Fitting an antibody to a probable nicotinate-nucleotide adenylyltransferase

This site on a probable nicotinate-nucleotide adenylyltransferase mixes acidic, basic and hydrophobic side chains. A binder has to cover the nonpolar surface while compensating any charges it takes out of water.

Target sequence: MKKIGLFGGTFDPPHNGHLLMANEVRFQVGLDEIWFIPNHKPPHKTDRKRADSRHRVKMVEAAIESNPHFRLELIEMEREGPSYTVDTVELLKKRHPEDEFFFMIGADMVEYLPKWHRIDDLLQMITFIGMKRPGYTGSTTYSLLFADVPAFDVSSTLIRQRIMQEKPVDYLLPKAVERYIKEHHLYES

Starting antibody Fv: VH: EVQLVQSGAEVKKPGSSVKVSCKASGGTSSDFSTNWVRQAPGQGLEWMGGIDPSEGSTNYAQKFQGRVTITADESTSTAYMELSSLRSEDTAVYFCARGKLMWSLRRFIWGQGTMVTVSS VL: QSVLTQPPSASGTPGLRVTISCSGSSSNMGYSSVNWYQHLPGTAPKLLIHSNVLRPSGVPDRFSGSKSGTSASLAISGLQSEDEADYYCAAIDIDELGPVFGGGTKLTVL

Co-folded model of the target and the binder:
């Protein structure tokens, strides 16, 4: 039986902020593994500044390769119909009936949970973990866990902009991810 | 209700090329990926490549890189696979298969197959 | 040869149970689920199992699937003569960035 944190995202590209959050949540909550789940979110056909799902999957693999507690999970690439979290969790529990799942979200998104599709069913299947950045003061009536994540004010958008402008991205993302981006000419103008 | 209709059988000489078409009919959405899979006599299924129009991307199996070209015309709901520099080993039935996502195998709608025979 | 490994043939007796194995690697079955297809000559492949274990509508419950790590199995109970066909496992491979298939298993019903 394992305690597994589910970390969904676009990861376009994945960066050291993602890795830092995942590592802190695993330690603070006492999870065995963090599963990175790239979403299937097709870019606009004309948006040459975004990576397609194949590249995003490979970049996540490269980003987490050195950490034995991080795992890539492709379940969102196999989905059919609307991509709701409850549907993903139902499939994961069928595949792993003896494991306990925790779902990671930004703490600023907790106030939107009542609007989530079948939220009451989802709450019975998993425990949410709110990732609190310094300065977050929100509250909720839901029973959640929280983790304090350090401030790392770097986004995938910032990284994409720097690459388009031919500016350095050293230390913003893993070297293996940077090499992959360069080899495949991702995010170039 | 959606059906995929492929172009008819072809006989080709070594060194030439073949272009197989796959047209969707009876459906509503054209937002589907198309994969191409072949089966040589006495052999198993072999993925050749696919095209995902929603991501604007094409991907080819390493074995066929450089010989296969996959395209799509969304206005006619037709995908094409062209295989060049044909050899006798390319004799096979060629299938198109459509799914909502290029990576999703759980809901492929398959064409009827196109026999391509390569002989002198 | 094929990326996923299956036995080339299997046989079974009507009314009894047969299993067909499939093995892959960390780059495919280690990351993705396994599908199973039935292929009758002259027809398109038919999906029997998706997501390792789930049957689409219209597939008899005598077909079942399982997966553990990089190994998967298709089981057919109550074997019938119409089950004589080729059977293929399939998964997504992150190095090919696309689907990969097993070599197929020809099932004979004796």
């Amino acid at each position: 039986m394992k305690k597994i944190g589910l970390f969904g995202g676009t990861f376009d590209p994945p960066h050291n902020g993602h890795l830092l959050m995942a590592n802190e949540v695993r330690f603070q909550v006492g999870l065995d593994e963090i599963w990175f789940i790239p979403n299937h979110k097709p870019p606009h056909k004309t948006d040459r500044k975004r990576a397609d799902s194949r590249h995003r999957v490979k970049m996540v693999e490269a980003a987490i390769e050195s950490n034995p507690h991080f795992r890539l999970e492709l379940i969102e690439m196999e989905r059919e119909g609307p991509s709701y979290t409850v549907d993903t969790v139902e499939l994961l529990k069928k595949r792993h009936p003896e494991d306990e799942f925790f779902f990671m979200i930004g703490a600023d998104m907790v106030e939107y949970l009542p609007k989530w599709h079948r939220i009451d069913d989802l709450l019975q299947m998993i425990t949410f973990i709110g990732m609190k950045r310094p300065g977050y003061t929100g509250s909720t009536t839901y029973s959640l866990l929280f983790a304090d994540v350090p401030a790392f004010d770097v986004s995938s958008t910032l990284i994409r902009q720097r690459i388009m402008q031919e500016k350095p991205v050293d230390y913003l993302l893993p070297k293996a991810v940077e090499r992959y981006i360069k080899e495949h000419h991702l995010y170039e103008s | 209700e959606v059906q995929l209709v492929q172009s008819g059988a072809e006989v080709k000489k070594p060194g030439s090329s073949v272009k197989v078409s796959c047209k969707a009919s009876g459906g509503t959405s054209s937002d589907f990926s198309t994969n191409w899979v072949r089966q040589a006599p006495g052999q198993g299924l072999e993925w050749m490549g696919g095209i995902d129009p929603s991501e604007g991307s094409t991907n080819y199996a390493q074995k066929f890189q450089g010989r296969v070209t996959i395209t799509a015309d969304e206005s006619t709901s037709t995908a094409y696979m062209e295989l060049s520099s044909l050899r006798s080993e390319d004799t096979a039935v060629y299938f198109c298969a459509r799914g909502k996502l290029m990576w999703s195998l759980r809901r492929f709608i398959w064409g009827q197959g196109t026999m391509v025979t390569v002989s002198s | 040869q094929s990326v996923l490994t299956q036995p080339p043939s299997a046989s079974g007796t009507p009314g009894l149970r047969v299993t067909i194995s499939c093995s892959g690697s960390s780059s495919n079955m280690g990351y993705s689920s396994v599908n199973w297809y039935q292929h009758l000559p002259g027809t398109a492949p038919k999906l029997l199992i998706h997501s390792n274990v789930l049957r689409p509508s219209g597939v008899p419950d005598r077909f079942s699937g399982s997966k553990s790590g990089t190994s998967a199995s298709l089981a057919i109970s109550g074997l019938q003569s119409e089950d004589e066909a080729d059977y293929y496992c399939a998964a997504i491979d992150i190095d090919e960035l696309g689907p990969v298939f097993g070599g197929g298993t020809k099932l004979t019903v004796l």

H: and L: mark the binder's heavy and light chains, each numbered sequentially, and target residues have no prefix. All structures and binding effects are computed rather than measured, and may be mistaken.

Trial 1. H:R106, in CDR-H3, grazes target E78, R79 and E80. How does the H:R106K variant bind compared with the starting design?

Result: It is predicted to bind more weakly and is set aside. No reliable pose emerges. Lysine keeps the charge, so arginine's shape or hydrogen bonding may matter, though its faint contacts do not show how.

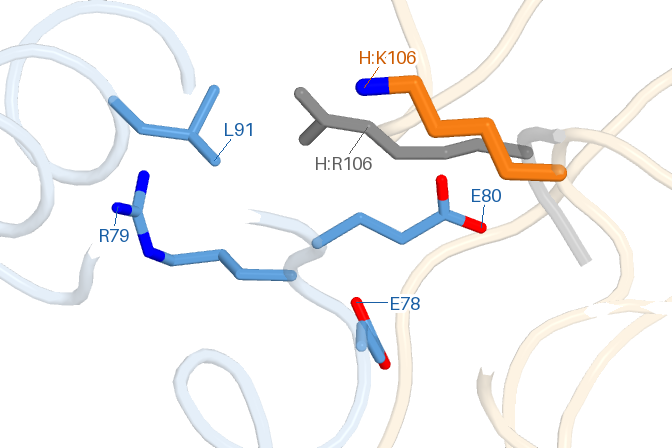
H:R106K near target E78, R79, E80 and L91, with the old side chain gray, the new one orange and target residues blue. The close-ups each come from a single predicted structure, whose polar contacts are dashed; the discussion ignores those that don't recur across predictions.

Trial 2. H:P53 in CDR-H2 brushes K45, while H:W103 in CDR-H3 lies against R54 and V57. Would H:P53A + H:W103Y help or hurt the interaction?

Result: Hurt, badly, in the prediction, with no dependable pose. A smaller ring may cover the target helix poorly, or losing proline may loosen CDR-H2. The two effects cannot be separated.

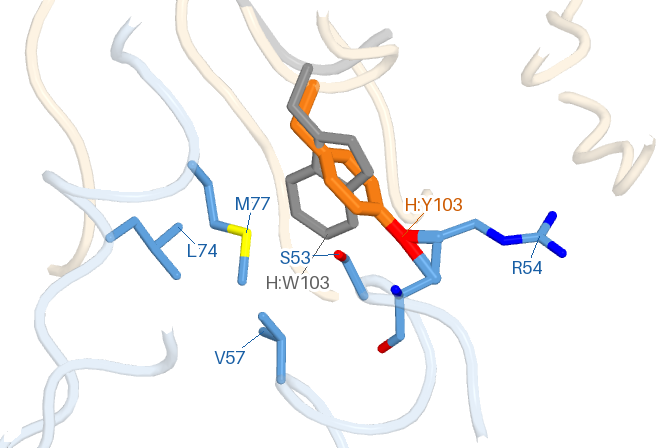
H:W103Y with target S53, R54, V57, L74 and M77.

Trial 3. L:N52, in CDR-L2, only just reaches R95. Could you tell me whether L:N52D improves affinity?

Result: Yes, predicted affinity improves greatly, and this becomes the running best. The aspartate rests against R95 and forms a salt bridge, probably the main gain, since it adds charge at nearly the same size. L:S33 loses its hydrogen bond to R95, but new ones involving backbone link H:K100 to E80, L:G30 to R71 and L:Y31 to L74.

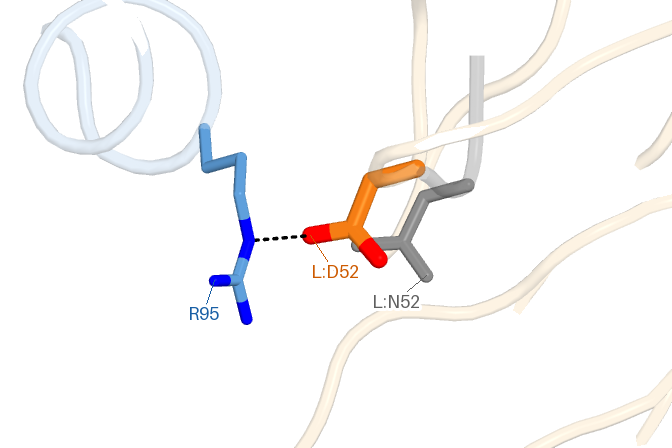
L:N52D with target R95.

Trial 4. H:D31 in CDR-H1 has no lasting target contact. L:S33 in CDR-L1 hydrogen-bonds to E78 through backbone and side chain, and leans on R95. How does H:D31R + L:S33R bind compared with the running best?

Result: It is predicted to bind far more weakly, and its placement is uncertain. Arginine at L:33 plausibly disrupts the close fit to E78 and repels R95, although H:D31R may share the blame.

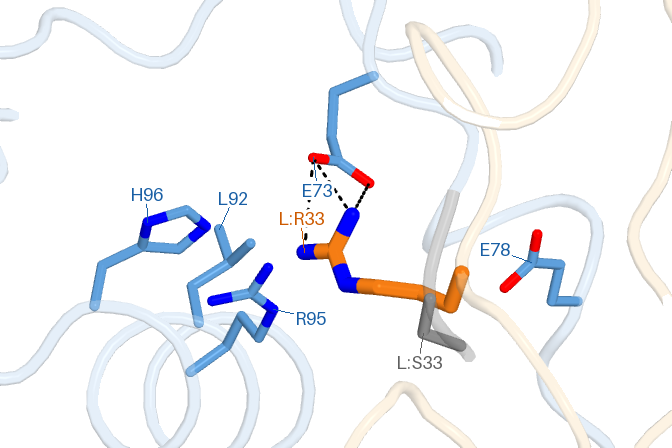
L:S33R with target E73, E78, L92, R95 and H96.

Trial 5. L:D52 holds the salt bridge to R95. Would L:D52Q help or hurt?

Result: Hurt, by a large predicted margin. Neutral glutamine scarcely meets R95, and the H:K100–E80 and L:Y31–L74 hydrogen bonds disappear. L:S33 and L:S51 now hydrogen-bond to R95, apparently without compensating. Both amides fare much worse than aspartate, suggesting that charge is what counts, and L:D52 stays.

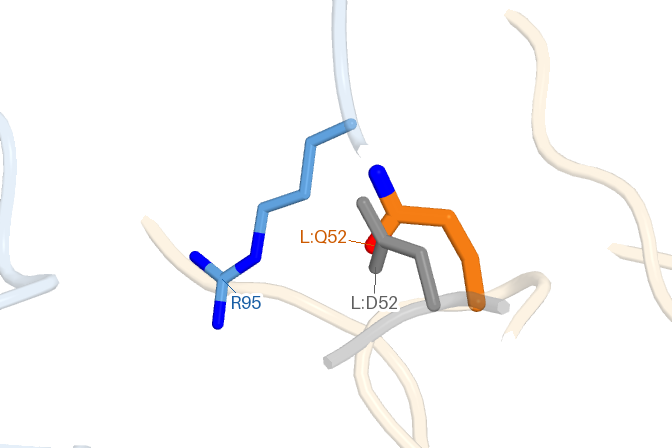
L:D52Q with target R95.

Trial 6. H:T58 in CDR-H2 lightly touches R54, and H:L101 in CDR-H3 sits against H40. Does H:T58I + H:L101G improve affinity?

Result: Yes, computed affinity improves, and both substitutions are carried forward. Isoleucine still only skims R54, while glycine gives up H40. Also lost are the H:K100–E80 hydrogen bond and the packing of H:N59 with R54 and L:L54 with K94. The contacts do not explain the gain. Glycine might relieve loop strain, but neither substitution is tested alone.

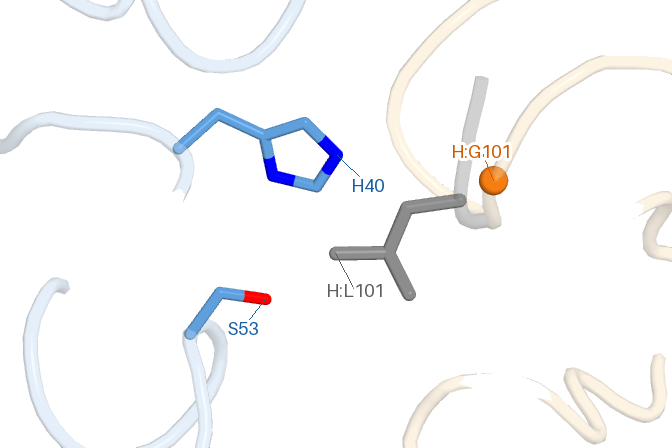
H:L101G with target H40 and S53.

Trial 7. H:S54, in CDR-H2, grazes P42 and P43. How does H:S54I bind compared with the running best?

Result: It is predicted to bind about equally and is not kept. Isoleucine merely brushes P42, so the added bulk probably buries little surface. Elsewhere, L:V53 gains contact with K94.

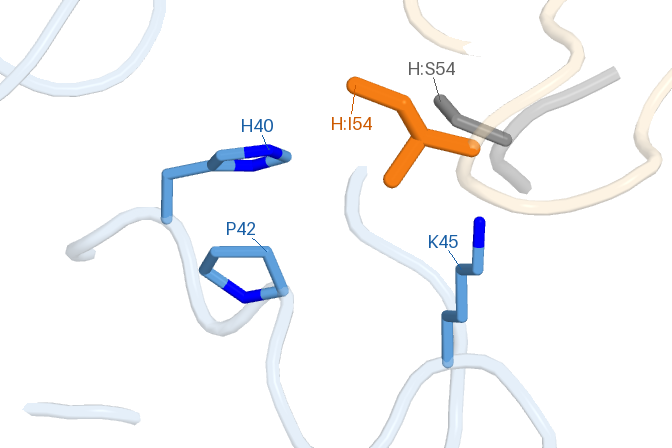
H:S54I with target H40, P42 and K45.

Trial 8. L:S51, in CDR-L2, makes slight contact with L91 and R95. Would L:S51Y help or hurt?

Result: Neither, really, as modelled, so serine stays. Tyrosine settles against I75 and L91 and hydrogen-bonds to the E78 backbone. The cost of accommodating the ring may cancel these gains.

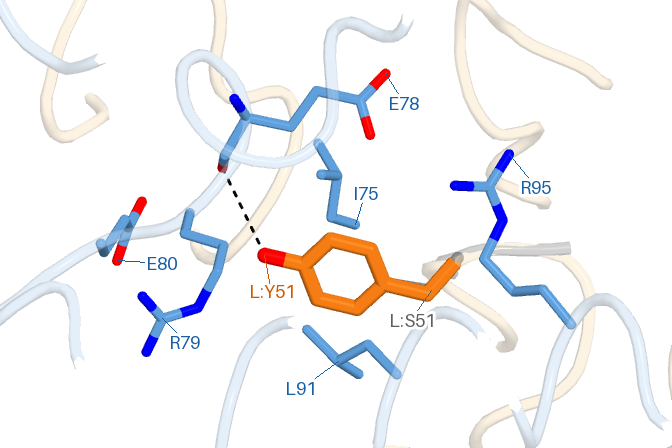
L:S51Y with target residues including I75, E78, L91 and R95.

Trial 9. H:R107, in CDR-H3, lies along E80 and forms a salt bridge with it. Can you say whether H:R107K improves affinity?

Result: No, predicted affinity is steady, and arginine stays. Lysine retains the packing without the bridge, which suggests that this ion pair contributes little.

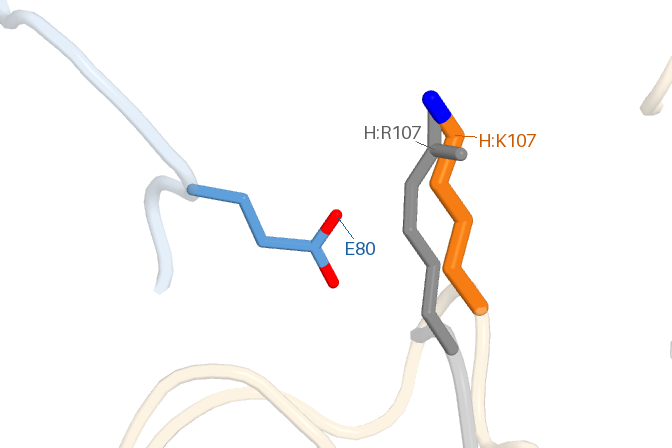
H:R107K with target E80.

Trial 10. H:S54 remains at the fringe of P42 and P43. How does H:S54G bind compared with the running best?

Result: Its modelled binding is much the same, and it is not adopted. Glycine grazes P43 and K45. With both enlargement and removal tolerated, this side chain appears to do little.

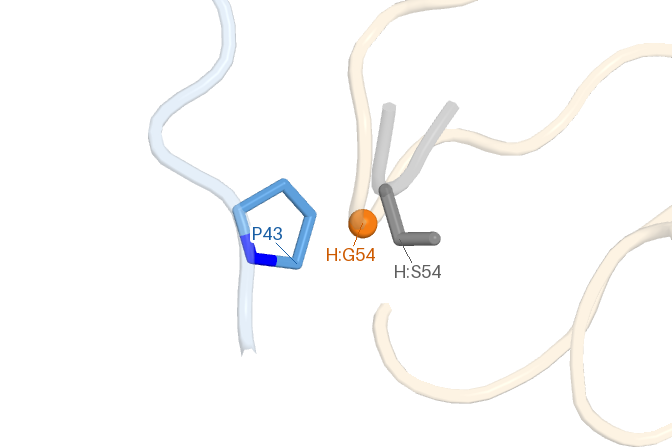
H:S54G with target P43.

Trial 11. L:L54, in CDR-L2, only brushes L91 and K94. Would L:L54V help or hurt?

Result: Neither, by prediction, and leucine remains. Valine keeps the same faint contacts, while L:S51 closes on L91 and L:V53 on K94. The position seems too peripheral for trimming to matter.

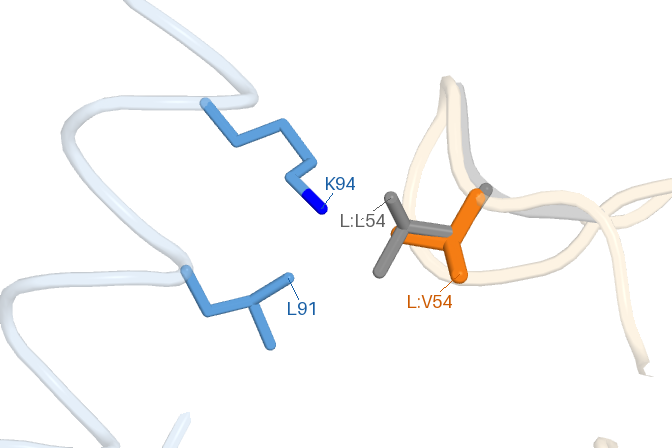
L:L54V with target L91 and K94.

Trial 12. H:S104, in CDR-H3, hydrogen-bonds to E80. Does H:S104K improve affinity?

Result: No, expected affinity holds level, and serine stays. Lysine hydrogen-bonds to H40 and the M77 backbone and lies against E78 and E80, without a salt bridge. H:E55 gains a hydrogen bond to H40, while H:K100 loses its packing with E80. The trade is probably even.

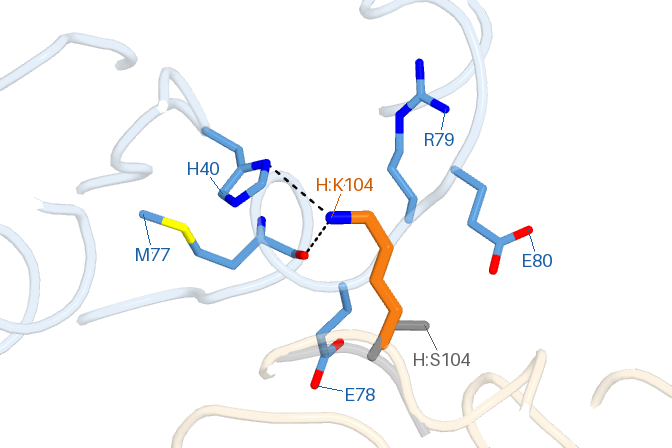
H:S104K with target H40, M77, E78, R79 and E80.

Trial 13. H:K100, in CDR-H3, rests against E80. How does H:K100N bind compared with the running best?

Result: It is predicted to bind about as well and is not kept. The shorter, neutral asparagine hardly reaches E80, again suggesting that positive charge near this glutamate earns little.

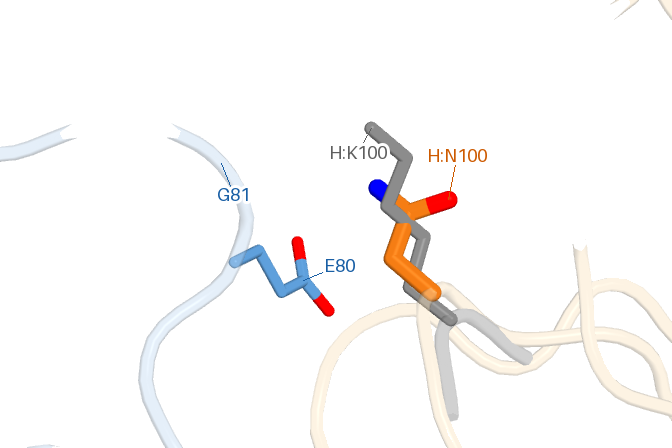
H:K100N with target E80 and G81.

Trial 14. L:Y31, in CDR-L1, covers L72 and L74 and shares a backbone-to-backbone hydrogen bond with L74. Would L:Y31V help or hurt?

Result: Help, according to the prediction, and it joins the running best. Valine preserves both leucine contacts and the backbone bond, and H:E55 gains packing with S53. A compact, beta-branched residue may favor the extended backbone needed beside this target strand, with no hydroxyl to accommodate.

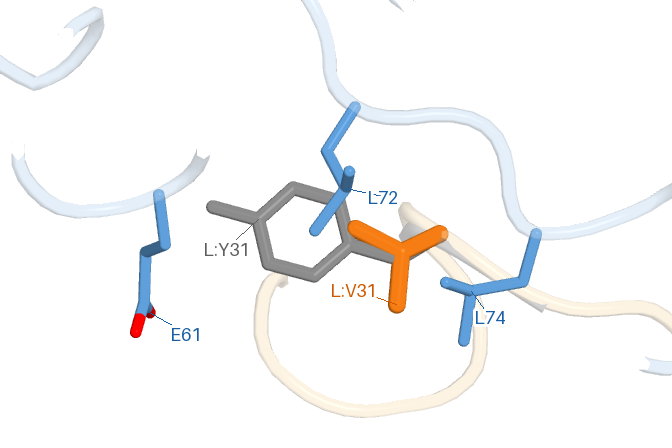
L:Y31V with target E61, L72 and L74.

Trial 15. H:S57 in CDR-H2 skims D52 and R54, and L:G30 in CDR-L1 just reaches L72. Could you tell me whether H:S57T + L:G30R improves affinity?

Result: No, computed affinity is steady, and the pair is dropped. Threonine fits against D52 and R54. Arginine lies against R71 and hydrogen-bonds to it through the backbone, but repulsion between the two positive side chains may offset the added contact.

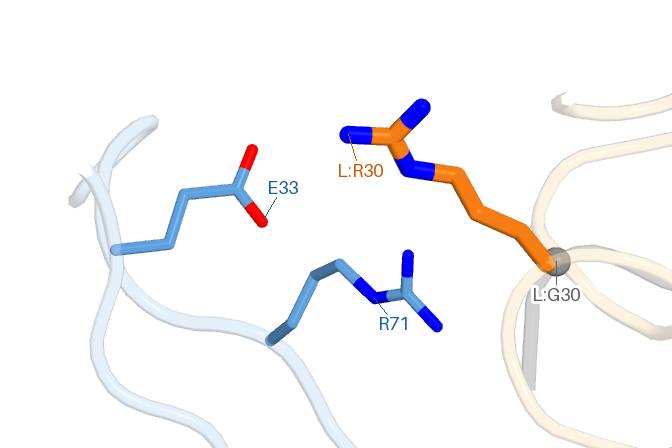
L:G30R with target E33 and R71.

Trial 16. With L:V31 in place, H:S54 grazes only P42. How does H:S54G bind compared with this running best?

Result: Predicted binding is again about the same, so serine stays. Glycine brushes P43, H44 and K45. H:M102 gains contact with R54, while H:E55 loses its packing with S53 and H:S104 its bond to the E78 backbone. These shifts seem to balance.

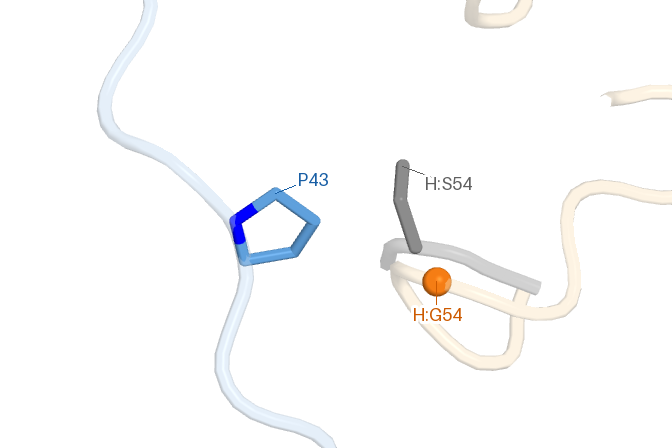
H:S54G with target P43.

Trial 17. L:D95, in CDR-L3, forms a salt bridge with K58 but also sits near the like-charged E61. Would L:D95I help or hurt?

Result: Neither, really, in the model, and aspartate stays. Isoleucine scarcely meets K58, and L:V53 picks up K94. Removing an attraction and a repulsion together probably leaves little net change.

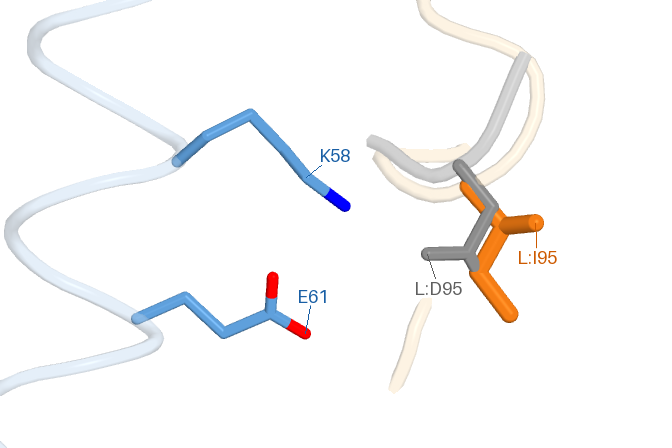
L:D95I with target K58 and E61.

The best design overall carries H:T58I + H:L101G + L:Y31V + L:N52D. It is predicted to bind far better than the starting design, with a confidently modelled interface.

Final sequence: VH: EVQLVQSGAEVKKPGSSVKVSCKASGGTSSDFSTNWVRQAPGQGLEWMGGIDPSEGSINYAQKFQGRVTITADESTSTAYMELSSLRSEDTAVYFCARGKGMWSLRRFIWGQGTMVTVSS VL: QSVLTQPPSASGTPGLRVTISCSGSSSNMGVSSVNWYQHLPGTAPKLLIHSDVLRPSGVPDRFSGSKSGTSASLAISGLQSEDEADYYCAAIDIDELGPVFGGGTKLTVL

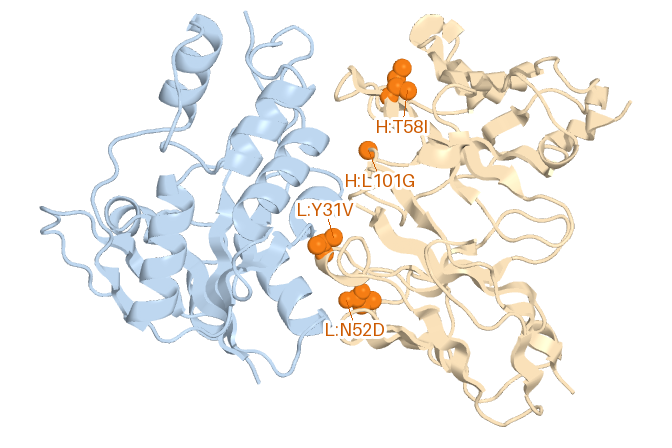
The final complex, with the target pale blue, the binder pale orange and side chains that differ from the start as orange spheres.

The predictions favor, most clearly, aspartate at L:52 to pair with target R95. They also prefer valine to tyrosine at L:31, against L72 and L74, and favor isoleucine at H:58 together with glycine at H:101.

The modelled interface further rests on the large ring of H:W103 across S53, R54, V57, L74 and M77, and on the small hydroxyl side chain of L:S33 at E78. Aliphatic L:I94 and L:L97 cover the helix from R54 to E61, while H:E55, H:N59 and the H:I58 backbone supply hydrogen bonds to S53 or R54.

The predictions disfavor neutral amides at L:52 and lysine at H:106. They also warn against H:P53A + H:W103Y and H:D31R + L:S33R, each tested only as a pair. Extra bulk at H:54 or L:51 and extra positive charge near E80 bring no predicted benefit, so new contacts alone are a poor guide at this site.